Engineer: The target is phospholipase A2 from Archelosauria.

Target sequence: MKQLPGISLLFLCWLPSTCSNLIQFADMLKHMTGKLALLNYNDYGCYCGLGGSKQPLDETDWCCHTHDCCYGKMSALGCHPKLGSYRYSIQSGSIACSSTTTCEKLTCECDKAAAMCFQRAARTYHKKYLYYPNFLCKGSSPPC

Starting nanobody, numbered sequentially: EVQLVESGGGLVQAGGSLRLSCVASGITIDDDPLAWYRQPPGNERDWVATIIGDSTYYADSVKGRFTVSRDNAKNTLYLQMNSLEPEDTATYYCWDQDDDIWGQGTLVTVSS

Computed backbone of the complex, before any changes:
């Protein structure tokens, strides 16, 4: 479904064992940025949310491009980065990934890196890119 | 009215260096996203590097060899190209992403 980014994420999270990593990632984002992920990052720019193409619009959008690439690498290794769960902790703004299986550890590191990236990009975040129309995206897609 | 003008291209031997310039007129470049693209002969235009504020991003094929920068006082975007290889031969374009404006291009030929 082409109109799935916000609805699809909520629908997928209705099954906790299916959406555990997305819930964990949302928790990391709230701690690092103070923002709720579904309201602020679920459909932002050209890459934050479902799919992505063309040139990322700003620093936040580049975080999403990098995260998409990271998940793509996990899928290529046979992992399912949007499914399952991993072990992590957050203390004093610091995220520690503690899972021992390869897929869980690497997926946690993708989400940790993205959360830190969003934190660094927070000062240039603009609400004008929230729900950005895909047809306005220009340029070529940077490769991973 | 709004123009981007590239310069600094030319013929260079493999292993050499060039610095490309892109001078903007009719707009003020600030922290806006600016990029370099290149079009090898007979091929599509490929992304090379982007600068947004103080952040820089590079295609893997040029990472470590090319450096993008800008001088807001001179309204100029730069691309420093080191350790040039024959596969870097292309017409190089600068792009103002917000305005969707391209320069005319400057040809870089790297001979072996």
């Amino acid at each position: 479904m082409k109109q799935l980014p916000g609805i699809s994420l909520l629908f997928l999270c209705w099954l906790p064992s299916t959406c555990s990593n997305l819930i964990q990632f949302a928790d990391m984002l709230k701690h690092m940025t103070g923002k709720l992920a579904l309201l602020n990052y679920n459909d932002y720019g050209c890459y934050c949310g479902l799919g992505g193409s063309k040139q990322p619009l700003d620093e936040t959008d580049w975080c999403c491009h990098t995260h998409d690439c990271c998940y793509g690498k996990m899928s290529a290794l046979g992992c399912h980065p949007k499914l399952g769960s991993y072990r992590y902790s957050i203390q004093s703004g610091s995220i520690a990934c503690s899972s021992t299986t390869t897929c869980e550890k690497l997926t946690c590191e993708c989400d940790k890196a993205a959360a830190m990236c969003f934190q660094r990009a927070a000062r240039t975040y603009h609400k004008k890119y929230l729900y950005y129309p895909n047809f306005l995206c220009k340029g070529s897609s940077p490769p991973c | 009215e709004v123009q981007l003008v590239e310069s600094g291209g030319g013929l260079v031997q493999a292993g050499g260096s060039l610095r490309l310039s892109c001078v903007a007129s009719g707009i003020t470049i600030d922290d806006d996203p600016l990029a370099w693209y290149r079009q090898p002969p007979g091929n599509e235009r490929d992304w090379v590097a982007t600068i947004i504020g103080d952040s820089t991003y590079y295609a893997d094929s040029v990472k470590g060899r090319f450096t993008v920068s800008r001088d807001n006082a001179k309204n100029t975007l730069y691309l420093q190209m080191n350790s040039l290889e024959p596969e870097d031969t292309a017409t190089y374009y600068c792009w103002d992403q917000d305005d969707d404006i391209w320069g005319q291009g400057t040809l870089v030929t790297v001979s072996s």

Analyst: Every structure and binding outcome here is computed by a prediction model, not measured.

Engineer: What does T28D+I52V do to the starting design?

Analyst: It gives a better predicted binder, which becomes the running best. Position 28 in CDR1 makes no lasting contact as either residue. In CDR2, valine rests against target D58 as isoleucine did, with one carbon less. Elsewhere, binder Y37 gains a hydrogen bond to target S140, and binder D54 a salt bridge to target R123. The smaller side chain may let the loop settle differently, but neither replacement can be credited alone.

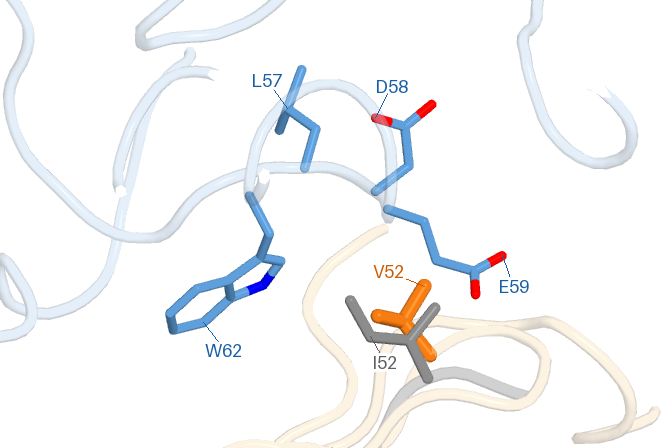
I52V beside target L57, D58, E59 and W62, with the old side chain gray, the new one orange and target residues blue. Each close-up shows one of several predicted models, with close polar atoms joined by dashes; only those that persist from model to model count as bonds in the text.

Engineer: What about S55G in CDR2?

Analyst: Predicted affinity rises, and this is the new running best. Serine lay against target E59 and hydrogen-bonded to it, whereas glycine bonds to it through the backbone. The backbone of binder D54 now bonds to E59 too, while binder D31 gains contact with target T124 and binder W47 with target Q55. Glycine's flexibility probably helps the loop present its backbone to the carboxylate.

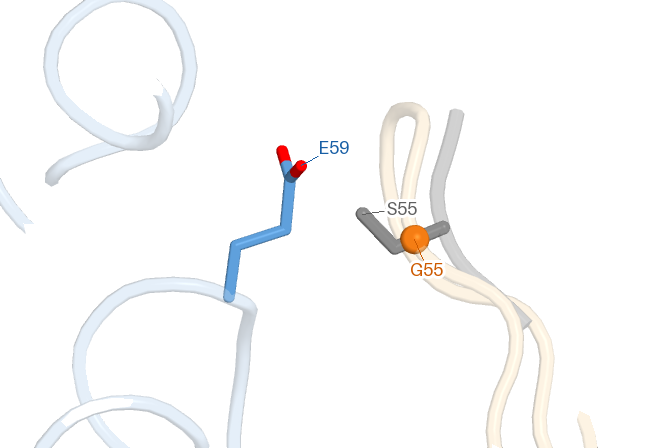
S55G beside target E59.

Engineer: How does D31S+V52S+G55L fare?

Analyst: It is a far poorer predicted binder, and no reliable pose emerges. In CDR1, D31 had a salt bridge to target R123, which serine cannot replace. Serine at 52 offers less surface to target D58, and leucine adds bulk where glycine approached target E59. Any of these could be responsible.

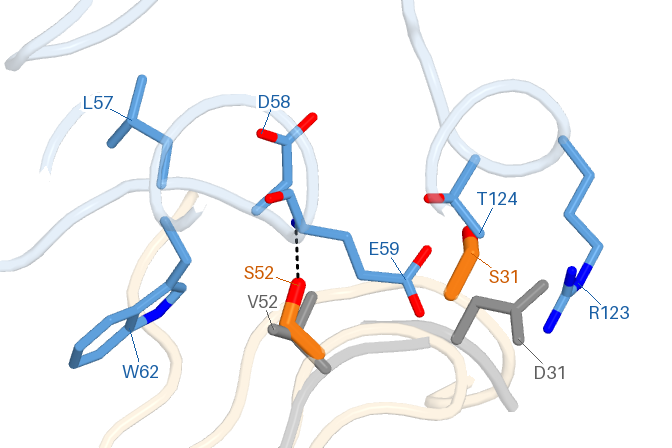
V52S and D31S with target L57, D58, E59, W62, R123 and T124.

Engineer: And Q97H, in CDR3?

Analyst: Predicted affinity falls sharply. Glutamine lay against target Q55 and hydrogen-bonded to the backbone of target Q55 and P56. Histidine rests on target L57 and K138 instead, without those bonds. Binder D31 also loses target R123 and T124, and binder Y37 its bond to Q55. In this setting, the ring's new contacts apparently fail to repay the lost polar ones.

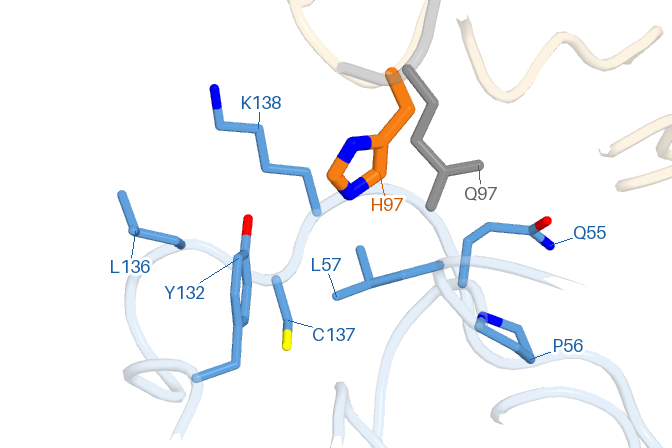
Q97H among target Q55, P56, L57, Y132, L136, C137 and K138.

Engineer: What happens with D54G in CDR2?

Analyst: The variant is a poorer predicted binder. Aspartate sat unfavorably near the like charge of target E59, but it also bonded to E59 through its backbone and formed a salt bridge with target R123. Glycine only grazes both, and binder D31 comes off target T124. Here the lost attractions seem to outweigh the relief from repulsion.

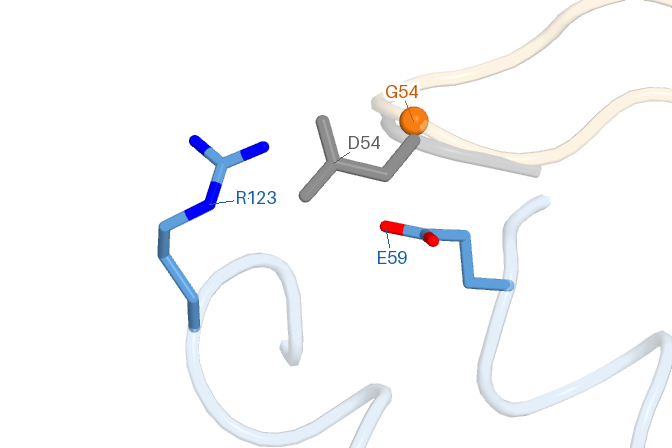
D54G with target E59 and R123.

Engineer: How about P33Q+G55S?

Analyst: Predicted affinity drops steeply, and the complex cannot be placed with confidence. P33 in CDR1 only brushed target L57, while G55 bonded to target E59 through its backbone. Serine at 55 allowed a pose before, so the glutamine is the likelier cause. Proline's rigid ring may shape CDR1 in a way that its light contact does not reveal.

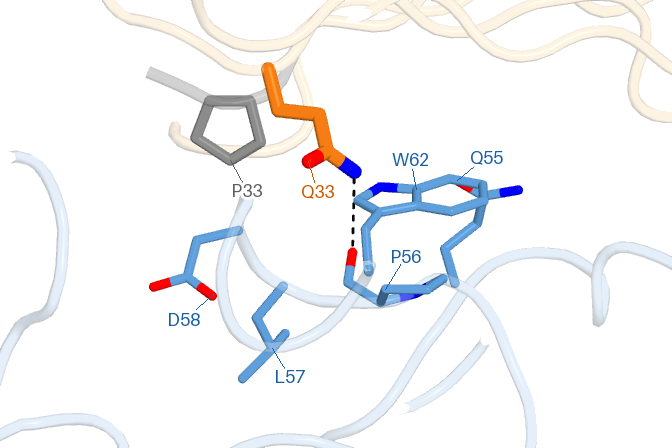
P33Q near target Q55, P56, L57, D58 and W62.

Engineer: What does W95D do in CDR3?

Analyst: It makes a much poorer predicted binder, with no dependable pose. Tryptophan spread its rings across target Q55, K138 and G139. Aspartate might seem a good partner for the lysine, but it is short and costly to strip of water. This spot probably needs the broad aromatic surface.

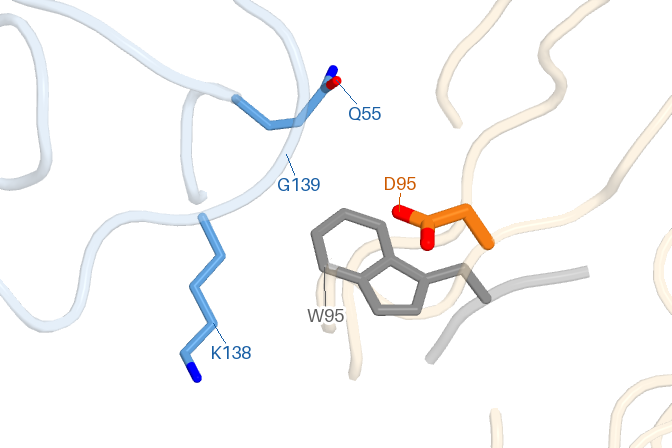
W95D with target Q55, K138 and G139.

Engineer: And G53S in CDR2?

Analyst: Predicted affinity falls a long way. Glycine only skimmed target E59, R123 and T124. Serine does settle against T124, but binder D31 loses both that residue and its salt bridge to R123, and binder W47 leaves target Q55. The small new contact seems too little to offset these losses.

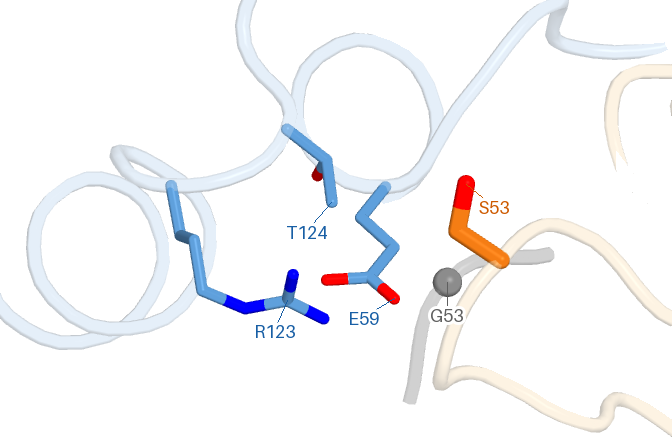
G53S beside target E59, R123 and T124.

Engineer: What comes of G53V+Y57G+D98E?

Analyst: This is a far poorer predicted binder, and its position on the target is unresolved. In CDR2, valine puts a branched side chain near target T124, and Y57G removes the ring that lay on target W62. In CDR3, D98 had a salt bridge to target K128 and a hydrogen bond to target Y129, and glutamate keeps the charge but changes the reach. The blame cannot be divided among them.

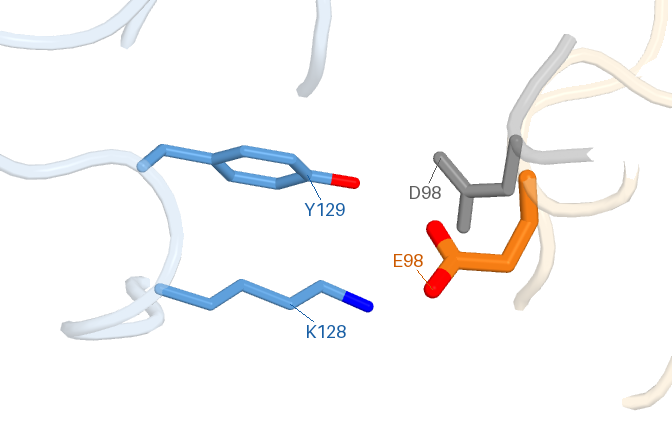
D98E, overlaid on the running best's pose, with target K128 and Y129.

Engineer: What about V52Q?

Analyst: Predicted affinity falls heavily, leaving no credible pose. Valine sat against target D58, close to target L57 and W62. Glutamine is longer and carries an amide that needs hydrogen-bond partners. I infer that a compact nonpolar side chain suits this space better.

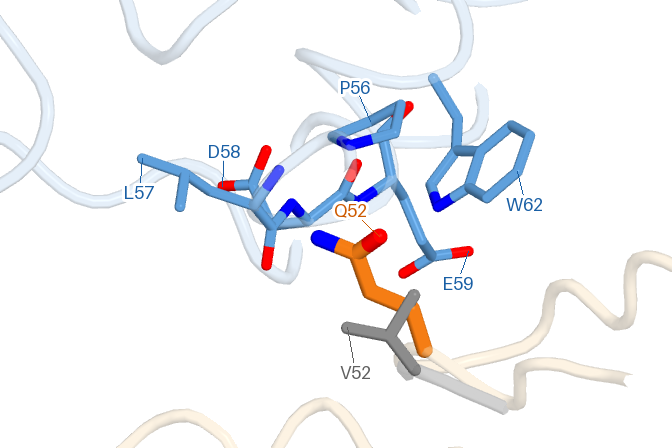
V52Q, overlaid on the running best's pose, with target P56, L57, D58, E59 and W62.

Engineer: How does P33Q+V52I compare?

Analyst: It is a much poorer predicted binder, also without a reliable pose. It swaps out the proline by target L57 and enlarges the side chain against target D58. Isoleucine had a pose in the starting design, and both variants with P33Q lack one. That points toward the loss of proline, though isoleucine may contribute.

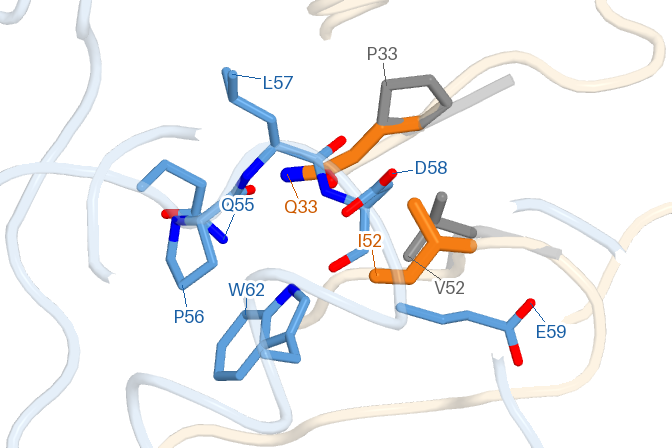
V52I and P33Q, overlaid on the running best's pose, with target Q55, P56, L57, D58, E59 and W62.

Engineer: And Q97L?

Analyst: Predicted affinity drops sharply, and no trustworthy complex forms. Leucine has roughly glutamine's size, but its side chain cannot hydrogen-bond to the backbone of target Q55 and P56. Nonpolar bulk alone appears insufficient here.

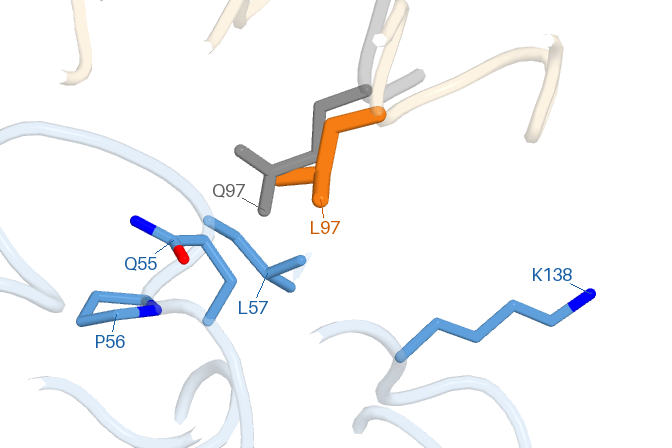
Q97L near target Q55, P56, L57 and K138.

Engineer: What does D31Y+G53P+D98N give?

Analyst: A far poorer predicted binder, whose placement is uncertain. D31Y removes the charge that paired with target R123, and D98N the charge that paired with target K128. Proline at 53 also restricts a formerly flexible CDR2 backbone. Each is a plausible cost, and this variant does not separate them.

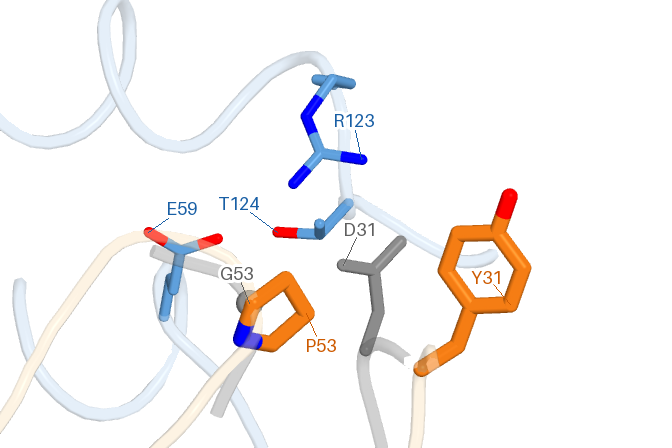
D31Y and G53P, overlaid on the running best's pose, with target E59, R123 and T124.

Engineer: What about G53F+D54G+Q97H?

Analyst: Predicted affinity rises greatly, making this the running best. Phenylalanine lies against target T124, which glycine hardly reached. G54 gives up the salt bridge to target R123 and the backbone bond to target E59, but also ends the repulsion from E59. H97 again rests on target L57 and K138, and now hydrogen-bonds to the backbone of target L136 and K138 as well. Binder P33 and V52 both close onto L57. These gains come even though binder D31 loses R123 and T124 and binder Y37 loses its bond to target Q55.

D54G and Q97H each lowered predicted affinity alone, so their effect depends on context. Perhaps the phenyl ring, beside a flexible glycine, supports a shifted fit in which histidine finds backbone partners. No variant tests G53F alone, so the credit belongs to the combination.

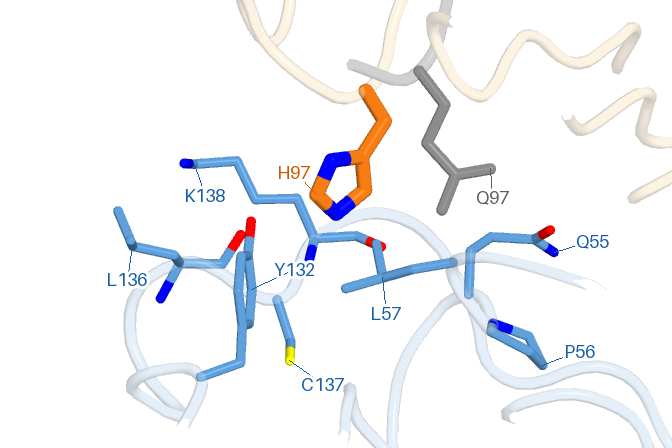
Q97H with target Q55, P56, L57, Y132, L136, C137 and K138.

Engineer: And F53G+H97L?

Analyst: The result is a far poorer predicted binder with no convincing pose. Glycine removes the ring from target T124, and leucine cannot supply histidine's hydrogen bonds to the backbone of target L136 and K138. This agrees with the earlier Q97L result, although either replacement could matter here.

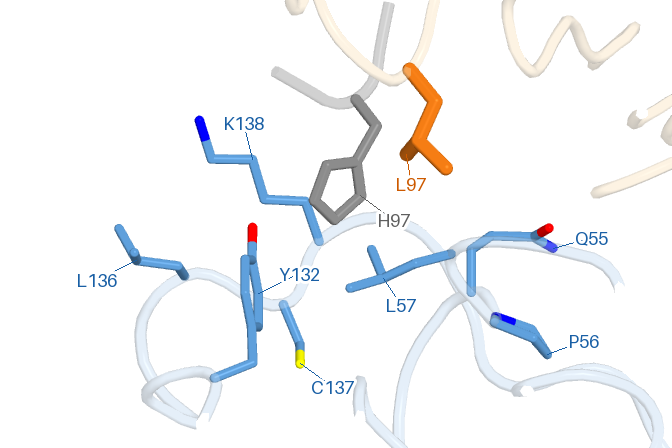
H97L among target Q55, P56, L57, Y132, L136, C137 and K138.

Engineer: Which design is best overall?

Analyst: The one carrying T28D+I52V+G53F+D54G+S55G+Q97H. It is a far better predicted binder than the start, and its interface is modelled with confidence.

Final sequence: EVQLVESGGGLVQAGGSLRLSCVASGIDIDDDPLAWYRQPPGNERDWVATIVFGGTYYADSVKGRFTVSRDNAKNTLYLQMNSLEPEDTATYYCWDHDDDIWGQGTLVTVSS

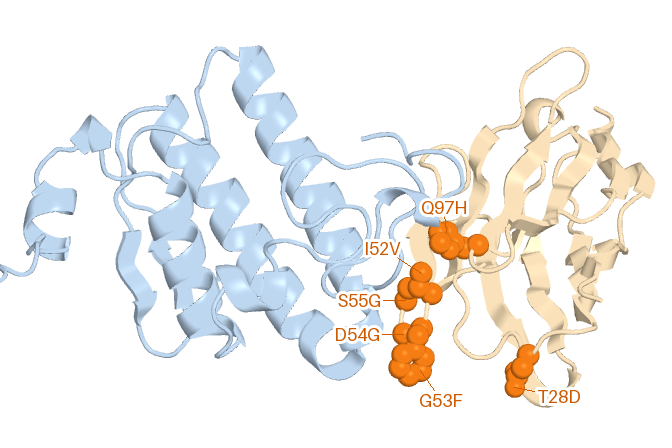
The whole final complex, with the target pale blue, the binder pale orange and side chains that differ from the start as orange spheres.

Engineer: So what does this target want from a binder?

Analyst: The predictions favor aromatic and compact nonpolar side chains around target L57 and W62. Binder P33 and V52 meet L57, while binder W47, T50, V52 and Y57 gather on W62, with W47 also covering target P142 and P143. Near target K138, they favor a broad ring at binder 95, supported by contacts from binder H97 and D100.

Polar groups belong where they have partners: binder T50 with target Q55, binder Y37 with target S140, and a hydrogen-bonding side chain at binder 97 with the target's backbone. In CDR2, the predictions favor glycine at 55, and F53 against target T124 when it comes with G54 and H97.

They argue against aspartate at binder 95, leucine at 97, glutamine at 52, serine at 53 and probably replacing P33. They also disfavor introducing G54 or H97 singly, since these appear in a better predicted binder only together and alongside F53.